A minibinder series against the probable polysaccharide deacetylase pdaA

The starting design was a 79-residue helical minibinder that lay with its first two helices against pdaA, a probable polysaccharide deacetylase from Pseudomonadota. All structures and outcomes described here are computed predictions, and none was tested by experiment.

Target sequence, possibly a single domain: MLVRLTFDDGPGPSTPDLLDVLRDASCRASFFLLGGNLAAGWEVAVRMAREGHVLGNHTCSHARAGELPQAGLAAEIEATDALIRKVYMDAGLKPPASIPLRLPYGVQPEDPRVRVLEGLGRESLGWTLILDDWHRPQPAPDVLLASIEQHVEKQGRAGQDVLLCLHDGSRHREARPATVETVRRLLVDPHLRTLVRKSGPAGIP

Starting binder: HSLFLLIAVLLQNLEGEQFNKFVEGLIKYKGDEKKLEKYVASQMEEFISSGQAKEQGFSDKEIKDLKKNLKELKKAAAQ

Computed backbone of the complex, before any changes:
Amino acid sequence: MLVRLTFDDGPGPSTPDLLDVLRDASCRASFFLLGGNLAAGWEVAVRMAREGHVLGNHTCSHARAGELPQAGLAAEIEATDALIRKVYMDAGLKPPASIPLRLPYGVQPEDPRVRVLEGLGRESLGWTLILDDWHRPQPAPDVLLASIEQHVEKQGRAGQDVLLCLHDGSRHREARPATVETVRRLLVDPHLRTLVRKSGPAGIP
Amino acid sequence: HSLFLLIAVLLQNLEGEQFNKFVEGLIKYKGDEKKLEKYVASQMEEFISSGQAKEQGFSDKEIKDLKKNLKELKKAAAQ
Repeated sequence: MLVRLTFDDGPGPSTPDLLDVLRDASCRASFFLLGGNLAAGWEVAVRMAREGHVLGNHTCSHARAGELPQAGLAAEIEATDALIRKVYMDAGLKPPASIPLRLPYGVQPEDPRVRVLEGLGRESLGWTLILDDWHRPQPAPDVLLASIEQHVEKQGRAGQDVLLCLHDGSRHREARPATVETVRRLLVDPHLRTLVRKSGPAGIP
Repeated sequence: HSLFLLIAVLLQNLEGEQFNKFVEGLIKYKGDEKKLEKYVASQMEEFISSGQAKEQGFSDKEIKDLKKNLKELKKAAAQ
């Protein structure tokens, strides 16, 4: 089975600590970045790319379905893609042929944003479990970790892969220390660490 | 890369009719890089000078960084 880590809403104040945890465990992940967070988090994003993580597009404003006109959403996706390509170049890397995308708040069947994605030739990457680490206050690390462990066990018995959606930032550039600690505890387990390391980052074609 | 950084900041922080007008301007000037640079610079200058950046929670350091990128964009637009 594959167990893949993804993080939405970065870069943020906790992202460097998270990168340290991943590096120490020899694990790579995917980060769905807010374009509006890249001005303050540019060097952190360059570090993500340099350390082998996949950079994805999470729009600029983190708008809900229906909050933006179609042209506005398209403009956000295009601007964030351009910034991500420049981040890869500043890391000394060739930008990938495609940049994965995840829409904020998940996709519903009648989501008006899906038509915008179709017009751009894009799809939104989902998850098998989304964590509540975006709540205020954040749930305790042991609560988050228990949810992850239960999901991995359930999916393992079903012969299914795991794609986790965690959050390393927010549109308000909030810290996510419980997310960092949860991932640290997850990767102390030799079995889970091995599954994550073998799986690599999500969204590679 | 100052151009796209400032576009992203404005898209994240403008709302309602301001957002719609900004997007219309991006579409209008898409094929003319100098006009697009001048337009985005004028919009960022207003965002800072009107006090909107402070209202949206930008710190003094963040505003200083925006002003640095704005200066770079104005220089590019003038060439």

The binder's first helix supplied most of the interface. Its F4 rested on target A79, A82 and L83, its L5 on target L38, A39, W42 and L83, and its A8 on target G35, while its L11 and Q12 gathered around target C60. Just before this helix, binder H1 touched target W42 and K86. The second helix placed F19 and V23 beside target G72, and the fifth contributed a salt bridge from E62 to target R173. Each step modified the incumbent, the best design up to that point, and all replacements refer to the binder.

Step 1 was Q12H. The glutamine had touched target G36, C60 and S61 and hydrogen-bonded to the C60 backbone. The replacement was computed to be neutral, so the starting design stayed. Histidine kept that hydrogen bond and added bonding to target R171, but stopped packing against C60, apparently an even trade.

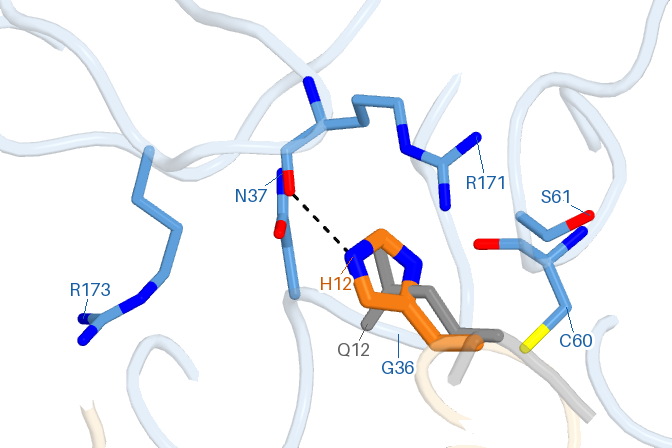
Q12H near target G36, C60, S61 and R171, with the old side chain in gray, the new one in orange and target residues in blue. Here and below, any dashes link polar atoms that lie close in one sampled model; the description keeps to bonds found in a majority of the models.

Step 2 combined L5Y and E62Y. The leucine had occupied the hydrophobic patch around target W42, and the glutamate had paired with target R173. The variant was computed to be strongly unfavorable and was dropped. It could not be placed reliably on the target. Crowding of the patch or loss of the charge pair could each have been responsible.

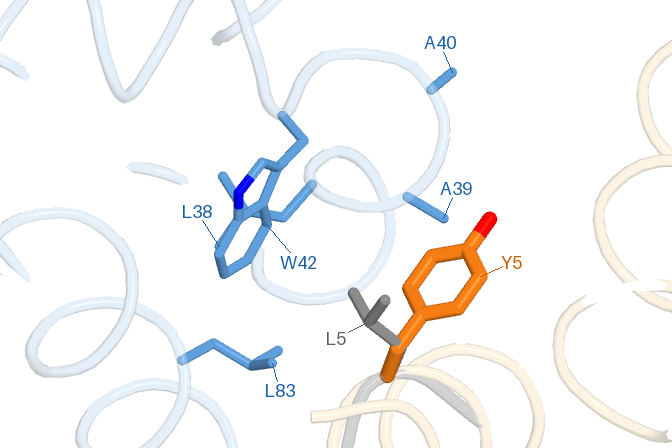
L5Y overlaid on the incumbent's pose, beside target L38, A39, W42 and L83.

Step 3 made A8L, where alanine had lain against target G35, and K30N, where a loop lysine had only grazed target E78. This pair was computed to be highly unfavorable, leaving the incumbent in place. No dependable binding arrangement emerged. An alanine facing a glycine suggests a close approach with little room for leucine, although neither replacement was tested alone.

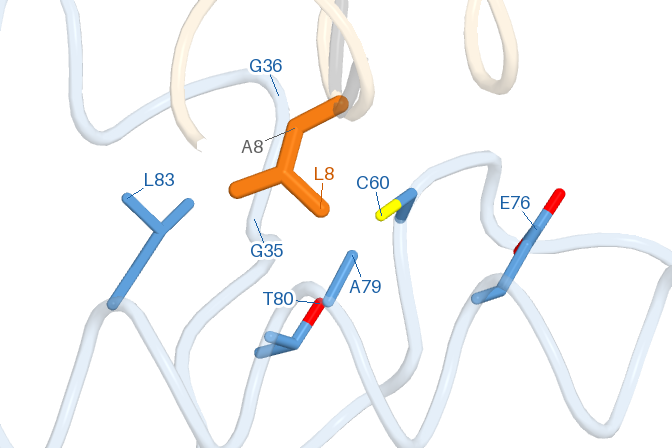
A8L superimposed on the incumbent's pose, near target G35, C60, A79 and L83.

Step 4 was F58Y, at a loop position that had made no lasting contact with the target. It was computed to be strongly favorable and was carried forward. The tyrosine lay against target R173, while binder Q12 gained hydrogen bonds with target G36 and R171. Aromatic rings pair well with arginine, and the added hydroxyl may have helped the ring settle at this polar edge.

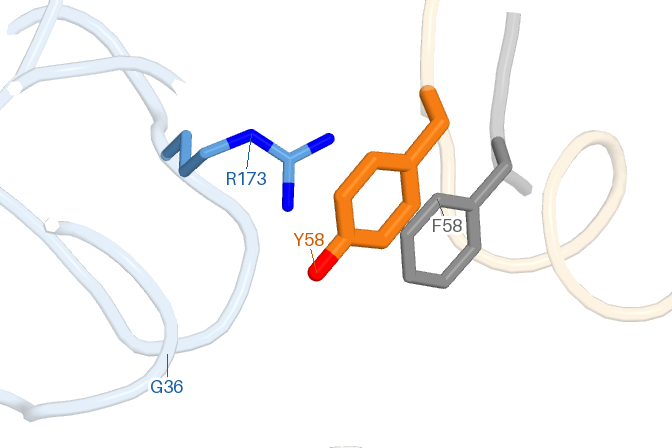
F58Y with target G36 and R173.

Step 5 introduced H1W and Q12W. The histidine had touched target W42 and K86, and the glutamine by now hydrogen-bonded to target G36, N37 and R171. The result was computed to be unfavorable and was not kept. Binder W1 retained only target K86, and binder W12 spread over more surface but lacked the glutamine's side-chain hydrogen bonds. Binder L5, A8 and L11 lost contact with target W42, G35 and C60, respectively, suggesting that the added bulk displaced the helix.

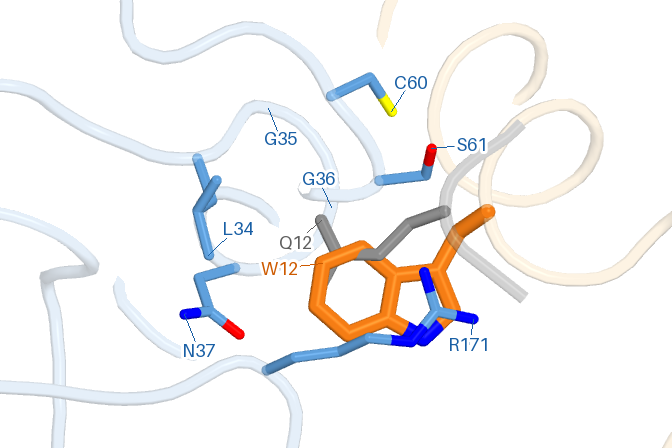
Q12W among target L34, G36, N37, C60, S61 and R171.

Step 6 paired A8V with Y58I, altering the residues that met target G35 and R173. It was computed to be unfavorable by a wide margin, and the incumbent held. Valine reached target C60, A79 and L83 as well as G35, but isoleucine made no stable contact. Despite some new contacts elsewhere, binder L11 lost target C60, and binder Q12 lost its bonds to target G36 and N37. Removing the tyrosine probably hurt, and valine may also have wedged the helix outward.

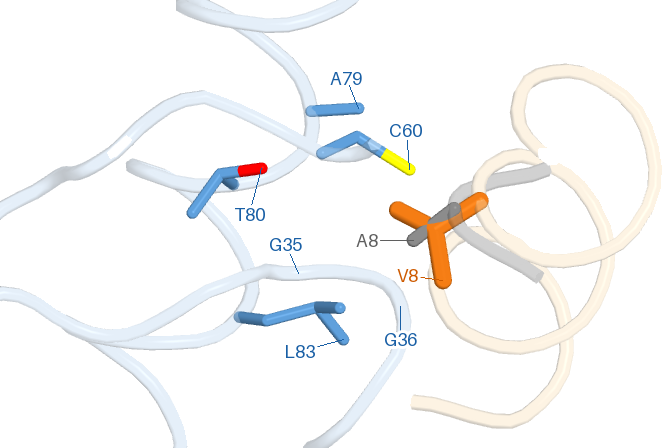
A8V facing target G35, C60, A79 and L83.

Step 7 tried A8E, again opposite target G35, with I27R, whose isoleucine in the second helix had brushed target A71. The combination was computed to be very unfavorable and was set aside. Its position on the target was uncertain. Burying a carboxylate in the tight space at position 8 seemed a likely cost, though the arginine could have contributed.

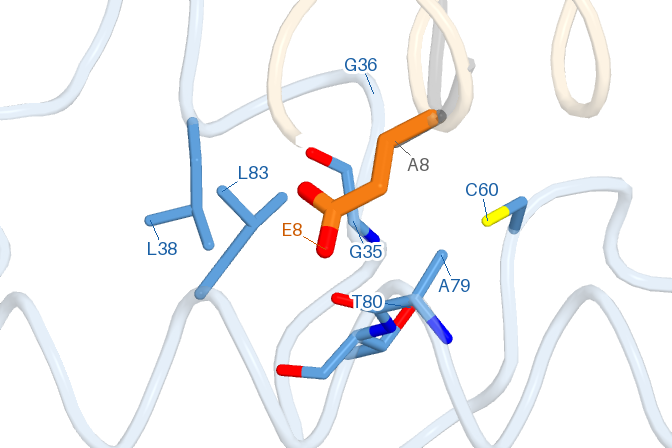
A8E laid over the incumbent's pose, with target G35, L38, C60, A79 and L83.

Step 8 made L11F and E62Q. The leucine had nestled among target C60, A75 and E76, while the glutamate had touched target A40 and formed the salt bridge to R173. Together they were computed to be strongly unfavorable, and neither was retained. The complex had no well-defined arrangement. The ring may have fitted poorly in the leucine's space, and a neutral amide could not have preserved the salt bridge.

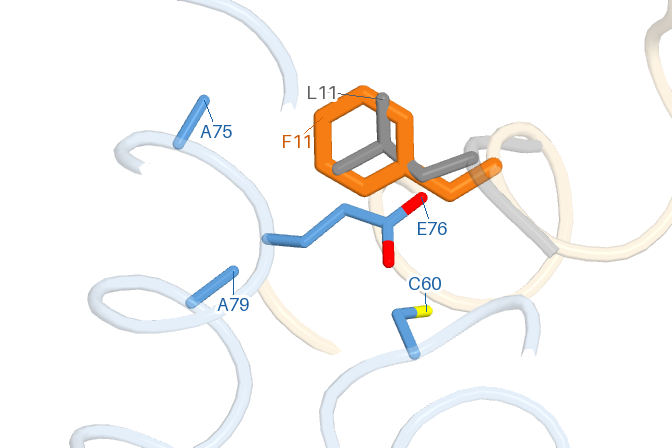
L11F beside target C60, A75, E76 and A79.

Step 9 was E15L, at a loop glutamate that had formed a salt bridge with target R171. This replacement alone was computed to be highly unfavorable and was discarded. Leucine found no consistent partner, and binder Q12 lost its hydrogen bond to the target G36 backbone. The charge pair had plausibly anchored the loop and steadied the neighboring helix.

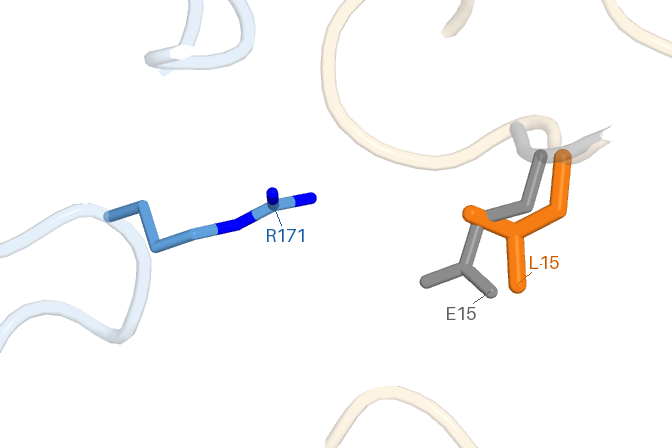
E15L with target R171.

Step 10, L5Q, changed only the leucine that sat on target L38, A39, W42 and L83. The effect was computed to be large and unfavorable, so leucine remained. No trustworthy placement was obtained. A polar amide was probably a poor match for this nonpolar patch, where it would shed water with little compensation.

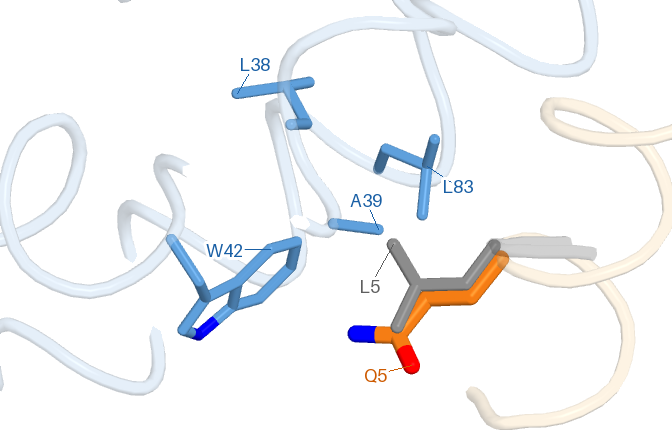
L5Q near target L38, A39, W42 and L83.

Step 11 combined F4E and Q12A. The phenylalanine had covered target A79, A82 and L83, and the glutamine had touched target C60 and bonded to G36, N37 and R171. The pair was computed to be favorable and entered the incumbent. Binder E4 lay along target L83 and K86, binder A12 touched target C60, and binder H1 gained a hydrogen bond to target D90. Glutamate may have suited the nearby lysine, or alanine may have let the helix seat more easily. Either way, the glutamine's side-chain hydrogen bonds were dispensable in this combination.

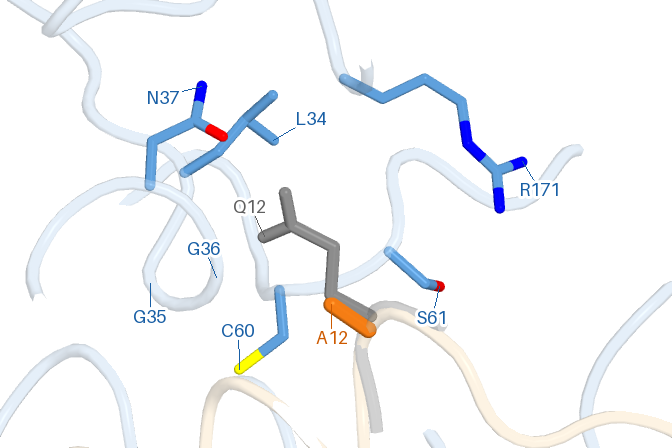
Q12A among target G36, N37, C60, S61 and R171.

Step 12 made I7A and L11V in the first helix. The isoleucine had only skimmed target A79, whereas the leucine had rested on target C60, A75 and E76. The variant was computed to be very unfavorable and went no further. It lacked a reliable docking position, perhaps because the shorter side chains left too little hydrophobic contact.

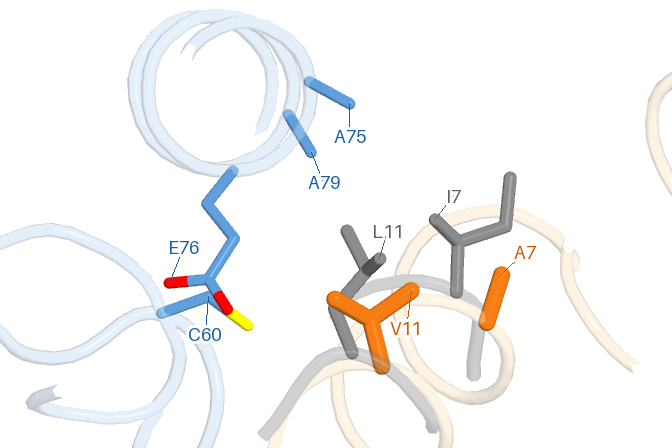
L11V and I7A with target C60, A75, E76 and A79.

Step 13 applied L11V alone, at the same site between target C60, A75 and E76. It too was computed to be strongly unfavorable, and the incumbent stood. Placement was again uncertain, so I7A was not needed for such a loss. Valine, shorter and branched close to the backbone, probably could not reach the surface that leucine covered.

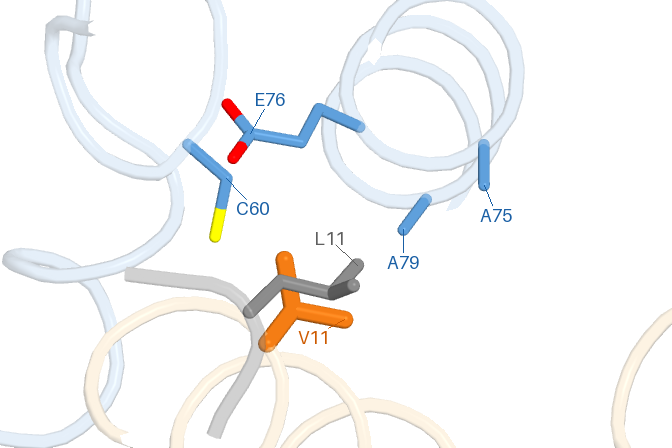
L11V next to target C60, A75, E76 and A79.

Step 14 brought E4N, where glutamate had met target L83 and K86, and I27K, at the marginal contact with target A71. The outcome was computed to be essentially unchanged, and the incumbent was kept. Asparagine touched only target L83, lysine still grazed target A71, and binder H1 lost its bond to target D90. Neither that bond nor the negative charge at position 4 appeared essential.

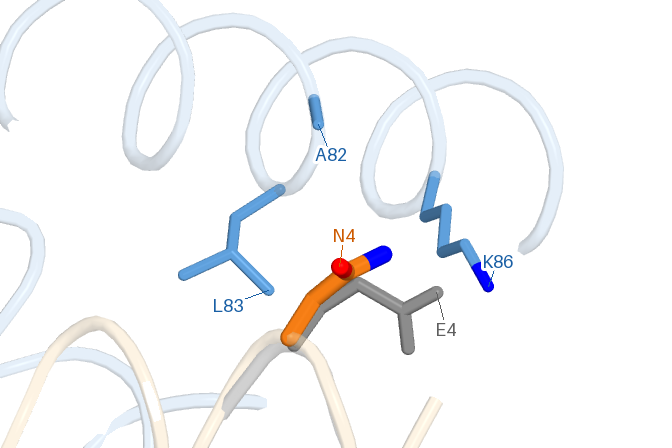
E4N beside target A82, L83 and K86.

Step 15 joined L5I with F19Y. The leucine had contacted target L38, A39, W42 and L83, and the phenylalanine target L68 and G72. These replacements were computed to be favorable, and both were adopted. Isoleucine kept target A39 and W42. Tyrosine lay on target L68, P69 and G72 and hydrogen-bonded to target E76 and the G72 backbone. Adding polar bonds while keeping the ring's packing was a plausible source of the gain, but F19Y was never isolated.

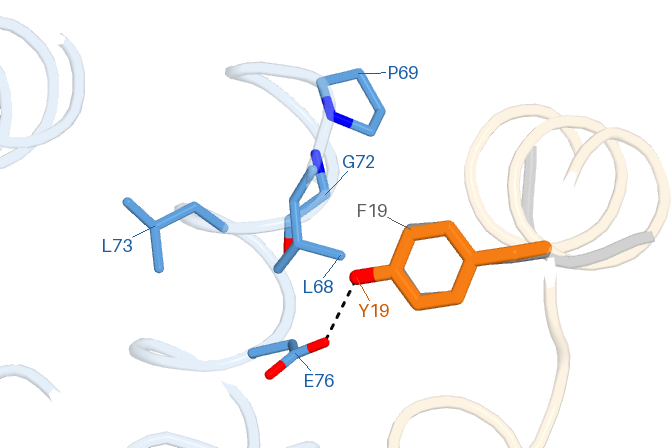
F19Y with target L68, P69, G72 and E76.

Step 16 made I5Q and L11K, changing the isoleucine on target A39 and W42 and the leucine on target C60, A75 and E76. The pair was computed to be highly unfavorable and was rejected. No credible bound arrangement resulted, probably because polar groups replaced hydrophobic anchors, even though target E76 offered lysine a possible partner.

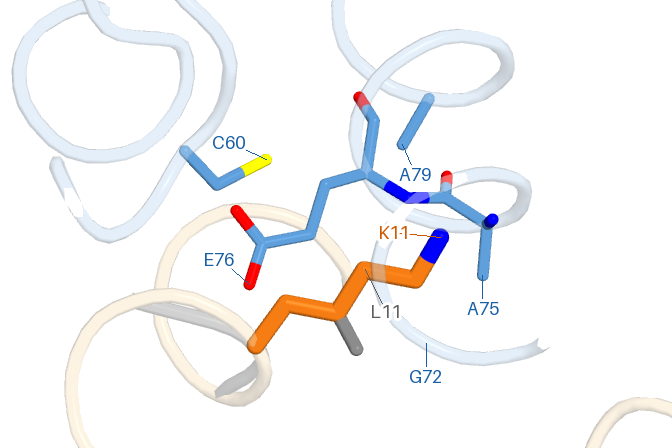
L11K overlaid on the incumbent's pose, near target C60, A75, E76 and A79.

The best design overall came from step 15 and carried F4E, L5I, Q12A, F19Y and F58Y. It was computed to be far more favorable than the start, and its interface was predicted with confidence.

Final binder: HSLEILIAVLLANLEGEQYNKFVEGLIKYKGDEKKLEKYVASQMEEFISSGQAKEQGYSDKEIKDLKKNLKELKKAAAQ

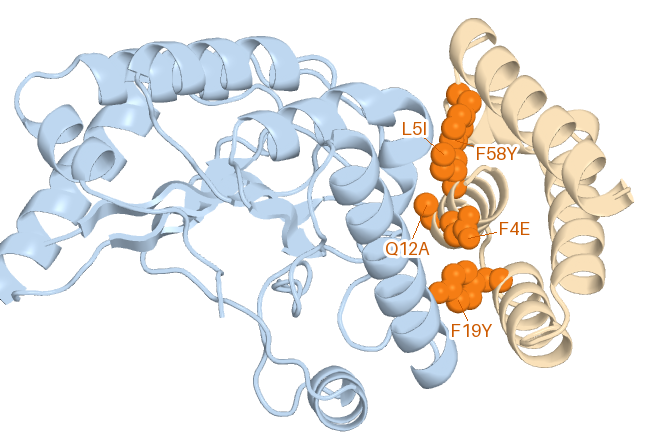
The whole final complex, with the target in pale blue, the binder in pale orange and side chains that differ from the start as orange spheres.

Against this target, the predictions favored a closely fitted nonpolar face on the binder's first helix: leucine or isoleucine at position 5 against target A39 and W42, alanine at 8 against target G35, and leucine at 11 among target C60, A75 and E76. Around that core, they favored tyrosine at 58 on target R173 and glutamate at 15 for target R171. Tyrosine at 19, bonding to target G72 and E76, alanine at 12 and glutamate at 62 also belonged to the preferred design, though their evidence came only from paired replacements. Binder position 4 tolerated polar side chains.

The predictions argued most directly against glutamine at binder position 5, valine at 11 and leucine at 15. Paired replacements also cautioned against enlarging position 8, placing rings at 5 or 11, putting lysine at 11, adding tryptophans at 1 and 12, and removing the charge at 62.